Q: The target is a CYTH domain-containing protein from an archaeon, and the binder is a 73-residue minibinder.

Target sequence: MTEKKTLVELKAKIDDIDEVREKILKLNAKFVGKFRQIDTYFDVPKGRLKLREVEGNPSAQLIYYERENVAVPKKSEVFILEISKPEEFKEKTEKILEIKSVVEKIREIYFYKGTKIHLDSVKKLGFFIEFEKETSLSEIEETKKFLKKLMEKLEIKPQNLMKSSYGELILNANG

Starting binder sequence: MKKLSKEEEKQKEALKKIFYVMFEAVHKKGPTEDDLEILLEALLEFVAPYPIDLEDVLKKVFKEALKKIKKEQ

Predicted starting complex, target first:
């Protein structure tokens, strides 16, 4: 699916994924699914550009996003192209773009009051939780407040908030 | 003459944005016309079909990218 959207998002490191999952379920959040994802990050001068492959899906998404570089609920502008034949696409683009990193994860997706809650098990990095809520320019501040309250409900501490993408974090973990 | 729907405008915007992001990444390394051709071909060949005219949009942004390269020589 090709689209543009504005999100407010928040990401945090977590220690006990089972404990956090139980808190999510106690919110009466709706389970959407569990997906193995491989994100290939390209080296670009601004923002993040990645190709996301989801196990079982023959198509992939080429995702560009610009994000506020802060450790609080933050605005993100996201642009998506659907890519057929992702392996051939990668072979062609590797001739002209450098791959910065590759991230593999298992993502559980829950839905709660217009918010996607991602519970991530990220290979080599550990466990994370992520909130994403689609918003408008006029509602951004209300959306940020909502995500902050959701963070508090799930007992996520501010010190565990992350500024960086998984693609950046994996570089620091392995080099 | 058909006016683009709101959804089609978002598709056009996403295509242009990602083209320019990829172009800037290639351009930083001192791109050749061949490099831009590979970029154009990758998007034309592999972006899934949708209602906008992909070829028309990409040709316009490709011309703009070539102008930028020539201007910097």
């Amino acid at each position: 699916m090709t689209e543009k959207k504005t999100l407010v998002e928040l990401k945090a490191k977590i220690d006990d994924i089972d404990e956090v999952r139980e808190k999510i379920l106690k919110l009466n959040a709706k389970f959407v699914g569990k997906f193995r994802q491989i994100d290939t990050y390209f080296d670009v001068p601004k923002g993040r550009l990645k190709l996301r492959e989801v196990e079982g899906n023959p198509s992939a998404q080429l995702i560009y996003y610009e994000r506020e570089n802060v450790a609080v609920p933050k605005k993100s502008e996201v642009f998506i192209l659907e890519i057929s034949k992702p392996e051939e696409f990668k072979e062609k683009t590797e001739k002209i773009l450098e791959i910065k990193s590759v991230v593999e994860k298992i993502r559980e997706i829950y839905f709660y009051k217009g918010t996607k809650i991602h519970l991530d098990s990220v290979k080599k990095l550990g466990f994370f939780i992520e909130f994403e809520k689609e918003t408008s320019l006029s509602e951004i501040e209300e959306t940020k407040k909502f995500l902050k309250k959701l963070m508090e409900k799930l007992e996520i501490k501010p010190q565990n908030l992350m500024k960086s993408s998984y693609g950046e974090l994996i570089l620091n973990a392995n080099g | 003459m058909k006016k683009l729907s709101k959804e089609e405008e978002k598709q056009k915007e996403a295509l242009k944005k990602i083209f320019y992001v990829m172009f800037e990444a290639v351009h930083k390394k001192g791109p050749t016309e061949d490099d831009l051709e590979i970029l154009l071909e990758a998007l034309l060949e592999f972006v899934a079909p949708y209602p906008i005219d992909l070829e028309d949009v990409l040709k316009k942004v490709f011309k703009e990218a070539l102008k930028k390269i020539k201007k910097e020589q």

The structures and the outcomes discussed here are all computed; "better" and "worse" reflect predictions, not measured affinities.

The first mutant has two replacements in the binder's helix 1: glutamine in place of Lys17 and phenylalanine in place of Met22. In the parent, Lys17 lies against the target's Tyr64 and Phe79 and forms a salt bridge with its Glu66, while Met22 touches the target's Leu97. How does this pair look for predicted binding?

A: Poor; predicted binding deteriorates badly, and the parent stays as it is. The model no longer places the mutant reliably on the target, so there are no new contacts to read. Glutamine has no charge to offer Glu66, which may contribute, but the two replacements come together and neither can be singled out.

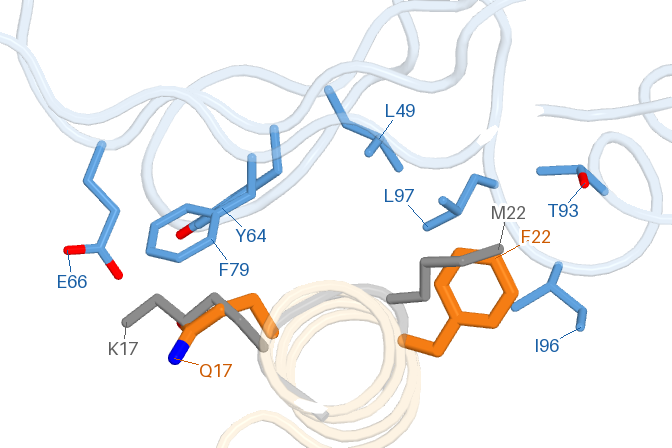
Close-up of glutamine in place of Lys17 and phenylalanine in place of Met22, with old side chains gray, new ones orange and the target's residues, including Glu66, Phe79 and Leu97, blue. Only one of the repeated predictions is pictured each time, with dashes for its possible hydrogen bonds; the text goes by what most predictions agree on, which may be fewer bonds.

Q: Next, valine in place of Ala25 in helix 1, together with proline in place of Asp35 in helix 2. Ala25 touches the target's Val44, and Asp35 rests against its Ile96. Is predicted binding to the target worse or better with this pair?

A: Neither; it is predicted to be about unchanged, and the parent is kept. Val25 still meets Val44 and adds Leu97, while Pro35 has only a faint contact with Ile96. Elsewhere the binder's Val26 loses Leu97 and its Ala42 loses Lys92, so a plausible reading is that small nonpolar gains and losses cancel out.

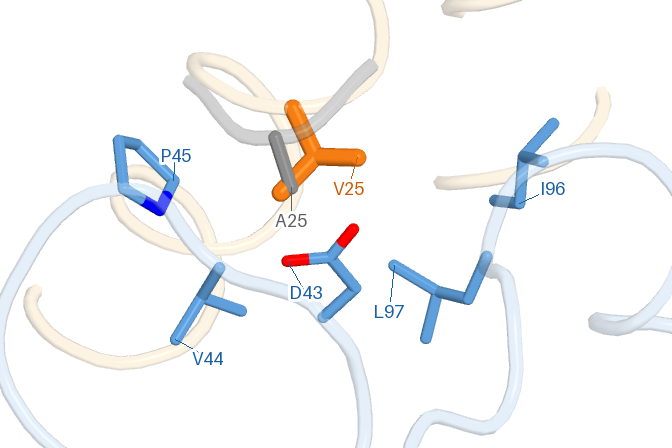
Close-up of valine in place of Ala25, near the target's Val44 and Leu97.

Q: Glu45, in helix 2, forms a salt bridge with the target's Lys92 but also sits close to the target's Glu88, which has the same charge. Claim: the mutant with aspartate in place of Glu45 and the parent are predicted to bind the target about equally. True or false?

A: True, about equally, so the parent doesn't change. Asp45 keeps the salt bridge with Lys92, and the close approach to Glu88 is no longer seen. The likely reason for the small effect is that the negative charge is preserved.

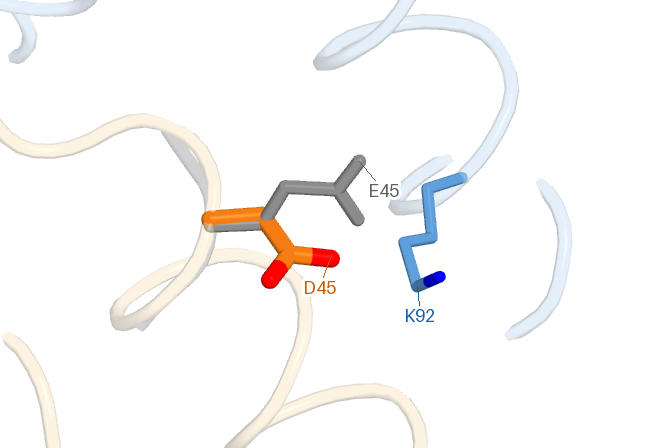
Close-up of aspartate in place of Glu45, with the target's Lys92.

Q: Phe46, at the end of helix 2, touches the target's Lys85, Glu88 and Phe89, and its backbone hydrogen-bonds with the backbone of the target's Ser84. Does predicted binding survive methionine in place of Phe46 intact?

A: No, it is predicted to weaken, and the parent stands. Met46 turns to the target's Leu62, Leu81 and Phe89, and the backbone hydrogen bonds to Ser84 are gone. Losing them probably costs more than the new nonpolar contacts return.

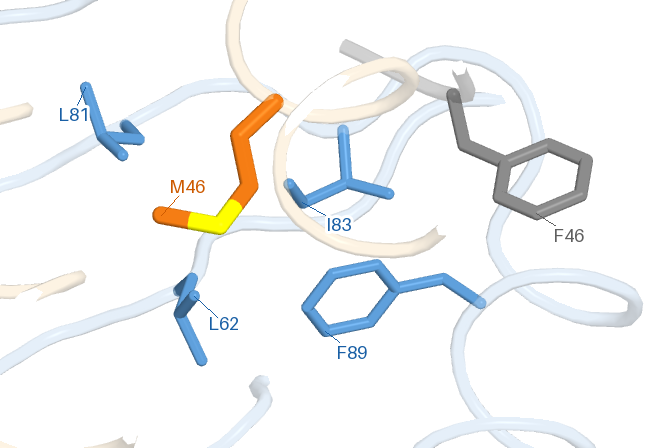
Close-up of methionine in place of Phe46, with the old binder laid onto the new pose, near the target's Leu62, Leu81 and Phe89.

Q: Asp53 sits in a loop and has no steady contact with the target. How does alanine in place of Asp53 look for predicted binding?

A: Unremarkable, with predicted binding about unchanged and the parent retained. Ala53 has no steady contact either. A few contacts shift elsewhere: the binder's Lys28 gains the target's Pro45, while Ile18 loses Ile80 and Val21 loses Leu49. A side chain this far from the target probably has little direct say in binding.

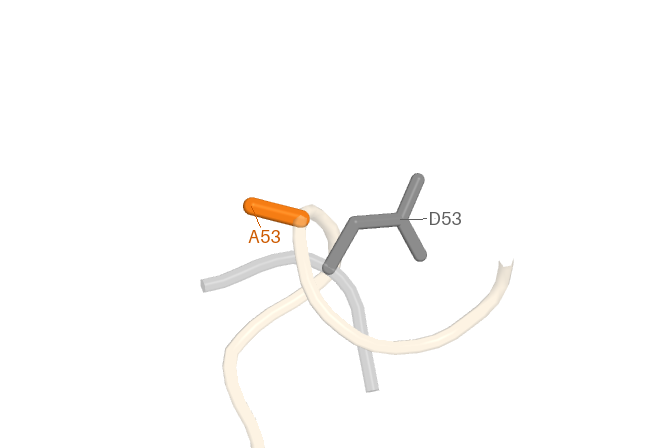
Close-up of alanine in place of Asp53, where no target residue is close enough to be drawn.

Q: Ala48 is in the loop after helix 2, where its backbone hydrogen-bonds with the backbone of the target's Glu82. Is predicted binding worse or better with glutamate in place of Ala48?

A: Neither; the prediction is about the same, and the replacement isn't carried forward. Glu48 keeps the backbone bond to Glu82 and also touches the target's Ser84. Since that bond comes from the backbone, it plausibly tolerates a change of side chain.

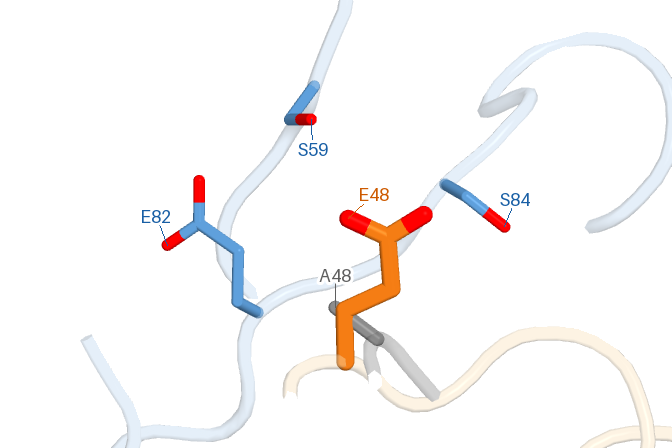
Close-up of glutamate in place of Ala48, near the target's Glu82 and Ser84.

Q: Ile18, in helix 1, meets a largely nonpolar group on the target: Leu62, Tyr64, Phe79, Ile80 and Leu81. Ala25 touches the target's Val44. Claim: the mutant with tyrosine in place of Ile18 and glycine in place of Ala25 is predicted to bind about as well as the parent. True or false?

A: False; the mutant is predicted to bind far worse, and the parent remains. No dependable placement on the target survives, so new contacts can't be described. Tyrosine is bulkier than isoleucine and carries a polar hydroxyl, which may suit that group poorly, but the glycine could also share the blame.

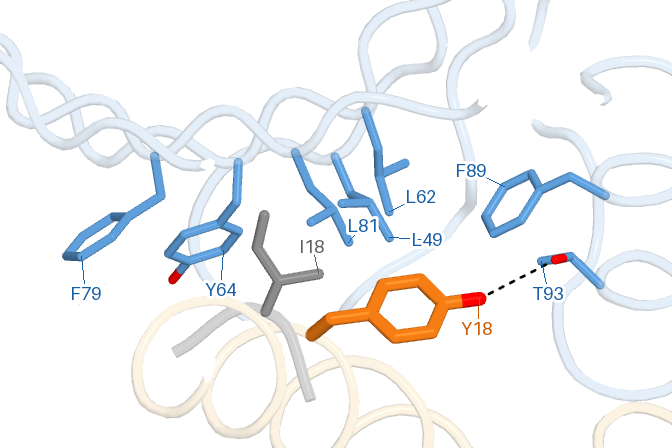
Close-up of tyrosine in place of Ile18, with the target's Leu62, Tyr64, Phe79 and Leu81 among the residues drawn.

Q: Another pair in helix 1: asparagine in place of Ala14, which touches the target's Phe79, and threonine in place of Ile18, with the same five target neighbors as before. Does predicted binding survive this pair intact?

A: No, it is predicted to weaken greatly, and the parent is unchanged. Again the model gives no trustworthy pose. Both replacements put polar groups where nonpolar side chains meet the target, a likely handicap, though the pair can't be separated.

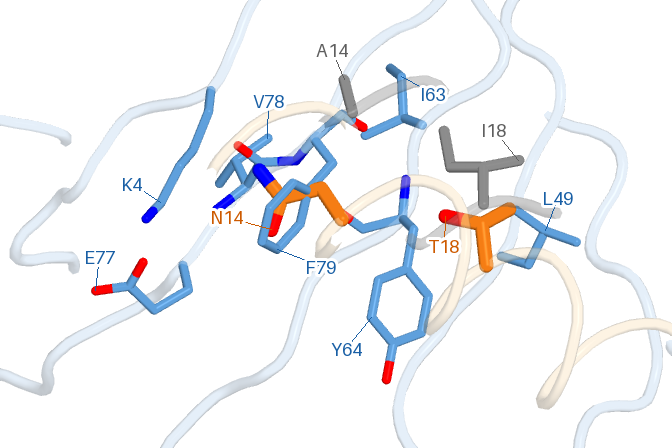
Close-up of threonine in place of Ile18 and asparagine in place of Ala14, with the mutant laid onto the earlier design's pose, near the target's Tyr64 and Phe79.

Q: Now isoleucine in place of Glu24 in helix 1, and tyrosine in place of Val47 in the loop after helix 2. Glu24 only grazes the target's Pro45, while Val47 rests on its Leu81. How does this mutant look for predicted binding?

A: Poor; predicted binding deteriorates sharply, and neither replacement is kept. Yet the new side chains make contacts: Ile24 meets Pro45, and Tyr47 keeps Leu81 while adding a hydrogen bond to the target's Thr2. Elsewhere, Val21 loses Leu49 and Ile38 loses Lys92. These modest losses don't explain so large a drop.

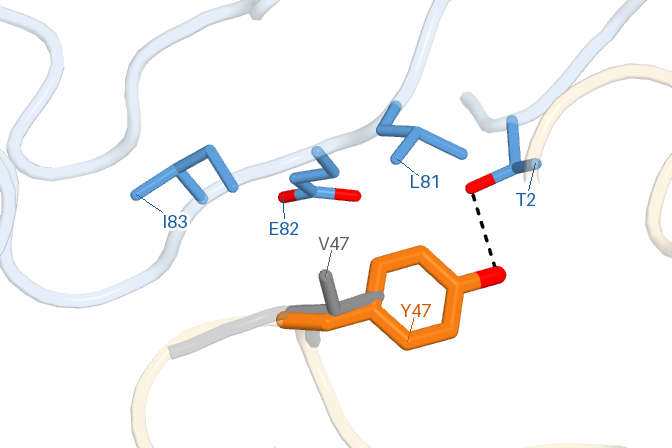
Close-up of tyrosine in place of Val47, near the target's Thr2 and Leu81.

Q: Val26, in helix 1, touches the target's Ile96 and Leu97. Is predicted binding worse or better with isoleucine in place of Val26?

A: Better, so this mutant becomes the new parent and Ile26 is carried forward. Ile26 is listed against Ile96 alone, so the contacts don't account for the gain. The slightly larger nonpolar side chain may simply suit this nonpolar spot.

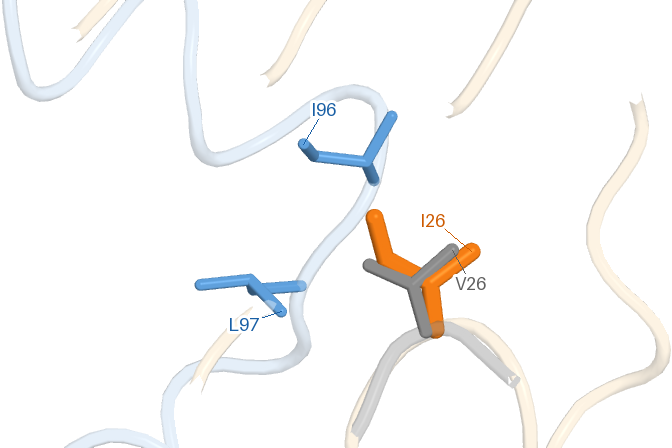
Close-up of isoleucine in place of Val26, near the target's Ile96 and Leu97.

Q: From the Ile26 parent, two replacements in helix 2: glutamate in place of Ile38, which touches the target's Lys92, Lys95 and Ile96, and glutamine in place of Ala42, which touches its Phe89 and Lys92. Claim: this mutant and the parent are predicted to bind about equally. True or false?

A: False; the mutant is predicted to bind worse, and the Ile26 parent stays. Glu38 keeps only Ile96 and Gln42 only Lys92, while the binder's Glu41 loses its salt bridge with Lys92. Swapping nonpolar side chains for polar ones probably hurts here, but the two can't be told apart.

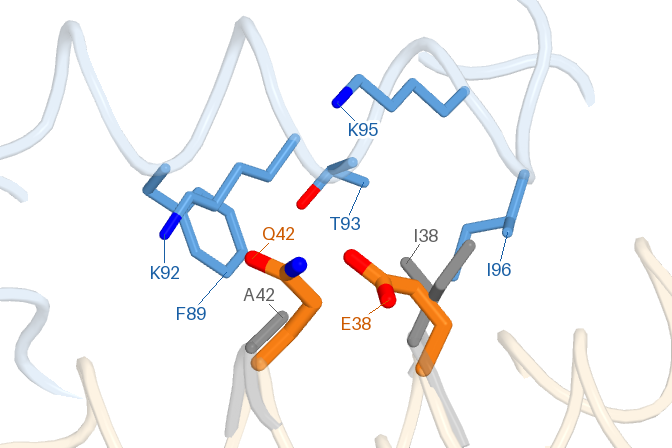
Close-up of glutamine in place of Ala42 and glutamate in place of Ile38, near the target's Phe89, Lys92 and Ile96.

Q: Aspartate in place of Glu45 returns, now with leucine in place of Tyr50. In this parent Glu45 sits near the like-charged Glu88 of the target, and Tyr50, in the loop after helix 2, touches its Thr2. Does predicted binding survive intact?

A: Yes, and it is predicted to improve, so Asp45 and Leu50 both join Ile26 in the new parent. Leu50 still touches Thr2, Asp45 has a slight contact with Lys92, and the binder's Lys10 now reaches the target's Lys4. Aspartate alone changes little in the starting design, which hints that leucine matters more, though it isn't tested alone.

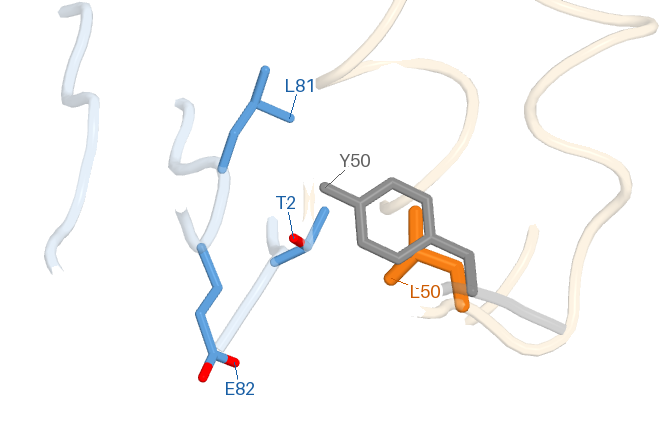
Close-up of leucine in place of Tyr50, near the target's Thr2.

Q: Back to Phe46, which in this parent touches the target's Lys85, Glu88, Phe89 and Lys92 and keeps its backbone hydrogen bonds with Ser84. How does serine in place of Phe46 look for predicted binding?

A: Unremarkable, with predicted binding about unchanged and the parent kept. Ser46 loses Glu88 and Lys92 but retains the backbone bonds to Ser84 and gains one with Lys85. Asp45 also forms a salt bridge with Lys92, while Glu41 loses its own. The preserved backbone bonds may be what makes the small side chain tolerable.

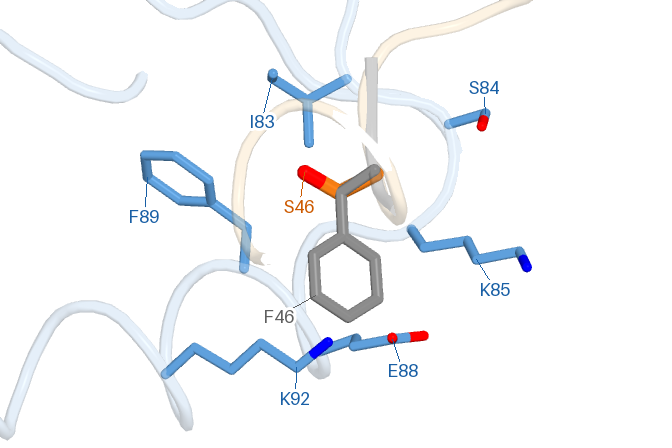
Close-up of serine in place of Phe46, near the target's Ser84, Lys85, Phe89 and Lys92.

Q: Ile18 again, still against the target's Leu62, Tyr64, Phe79, Ile80 and Leu81, and this time changed alone. Is predicted binding worse or better with aspartate in place of Ile18?

A: Worse, by a large margin, and the parent holds. The model can't settle on a pose, so no new contacts can be read. A negative charge among mostly nonpolar neighbors is the likely problem, and here no second replacement clouds the result.

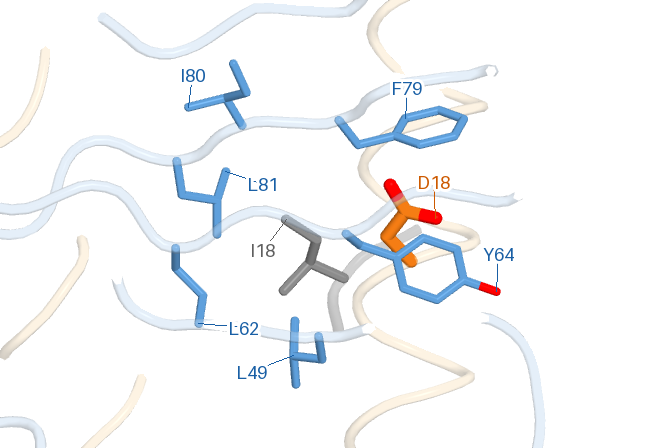
Close-up of aspartate in place of Ile18, with the mutant laid onto the earlier design's pose, near the target's Leu62, Tyr64, Phe79 and Leu81.

Q: Lys10, near the start of helix 1, touches the target's Lys4. Claim: the mutant with glycine in place of Lys10 and the parent are predicted to bind about equally. True or false?

A: True, about equally, and the parent keeps Lys10. Gly10 has only marginal contact with the target's Glu3 and Lys4. Two lysines carry the same charge, so their contact is probably worth little.

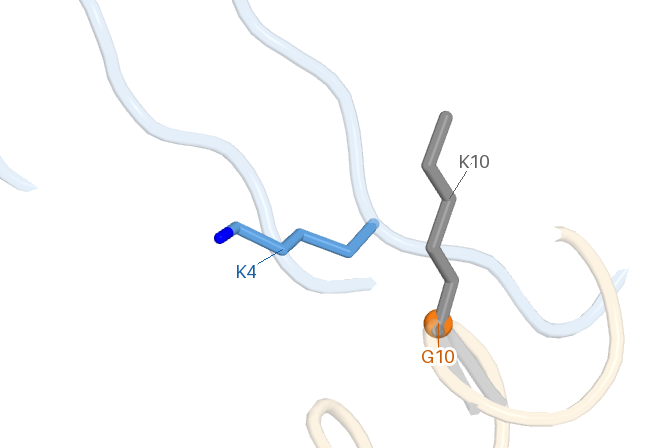
Close-up of glycine in place of Lys10, with the target's Lys4.

Q: Val21, in helix 1, touches the target's Val44 and Tyr64. Does predicted binding survive alanine in place of Val21 intact?

A: Yes, about intact, with no gain, so the parent is unchanged. Ala21 gives up Val44 but keeps Tyr64, and the binder's Glu24 picks up Pro45. Alanine is smaller but still nonpolar, which may be enough at this position.

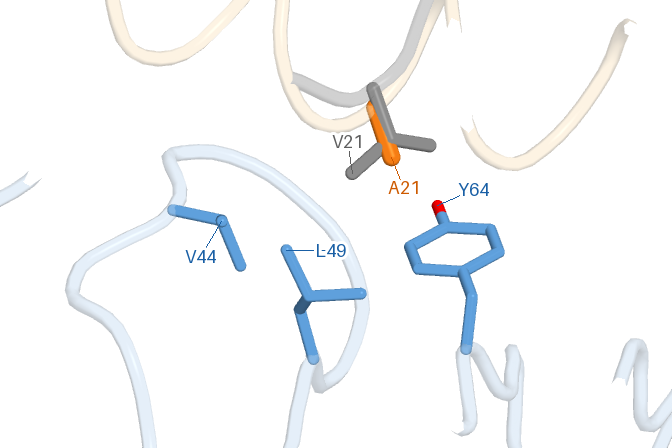
Close-up of alanine in place of Val21, near the target's Val44 and Tyr64.

Q: Now lysine in place of Glu13 in helix 1, with leucine in place of Phe46. Glu13 touches the target's Phe79 and forms a salt bridge with its Lys4; Phe46 has the contacts already described. How does this pair look for predicted binding?

A: Poor; predicted binding deteriorates, and the parent stays. Leu46 keeps all of Phe46's listed contacts, including the backbone bonds. Lys13 swaps the salt bridge with Lys4 for one with the target's Glu77, and nearby Lys10 and Gln11 lose their contacts. The reversed charge near Lys4 is the likelier culprit, but the pair leaves that unproven.

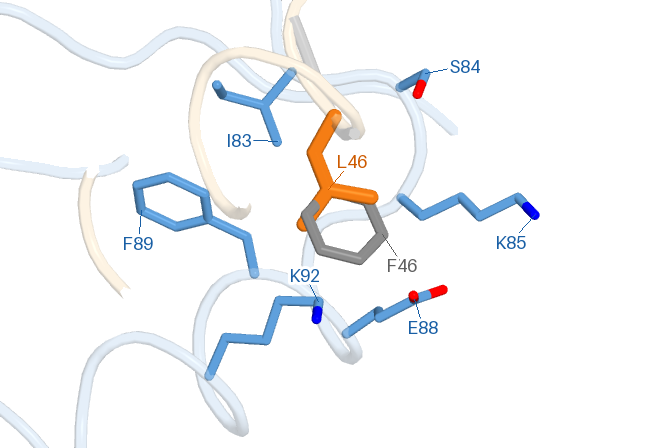
Close-up of leucine in place of Phe46, near the target's Ser84, Lys85, Glu88, Phe89 and Lys92.

Q: Which design comes out on top?

A: The last parent: the starting design with isoleucine in place of Val26, aspartate in place of Glu45 and leucine in place of Tyr50. It is predicted to bind far better than the start, though whether it really binds is unknown.

Final binder sequence: MKKLSKEEEKQKEALKKIFYVMFEAIHKKGPTEDDLEILLEALLDFVAPLPIDLEDVLKKVFKEALKKIKKEQ

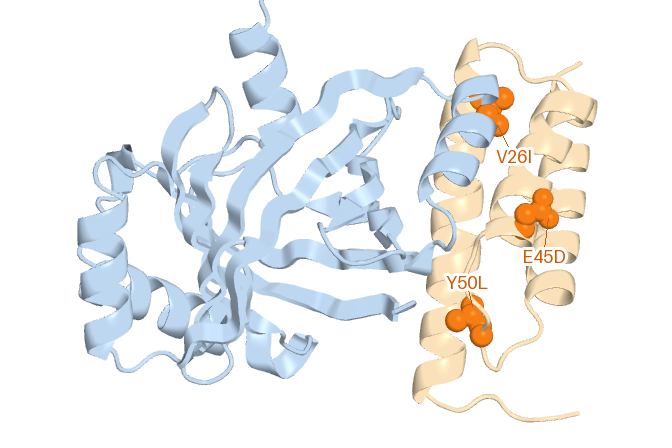
The whole final complex, with the target pale blue, the binder pale orange and the side chains that differ from the start shown as orange spheres.

Q: What does this target want from a binder?

A: The predictions favor a nonpolar core on helix 1. Ile18 is its clearest anchor: aspartate alone ruins the modelled complex, and tyrosine and threonine fail too, though each in a pair. Isoleucine at 26 is favored beside the target's Ile96, while position 21 accepts either valine or alanine.

Charges should complement the target. Glu13 facing Lys4, Lys17 facing Glu66 and Glu41 facing Lys92 look worth keeping, though no replacement at 13 or 17 is tested alone. At 45, a short acid serves as well as a long one.

On helix 2, nonpolar Ile38 and Ala42 look preferable to polar side chains, again judged only as a pair. Position 46 seems to need its backbone bonds to Ser84 more than its aromatic ring, since serine keeps them and holds level while methionine loses both. In the loop, position 48 bonds to Glu82 through its backbone and tolerates glutamate, and leucine at 50 is a promising partner for Thr2. Tyrosine at 47 is best avoided until it is tested without its companion change.

Positions 10 and 53 appear forgiving. The main things to avoid are polar or charged groups in the nonpolar core, and lost or reversed charges opposite the target's charged residues.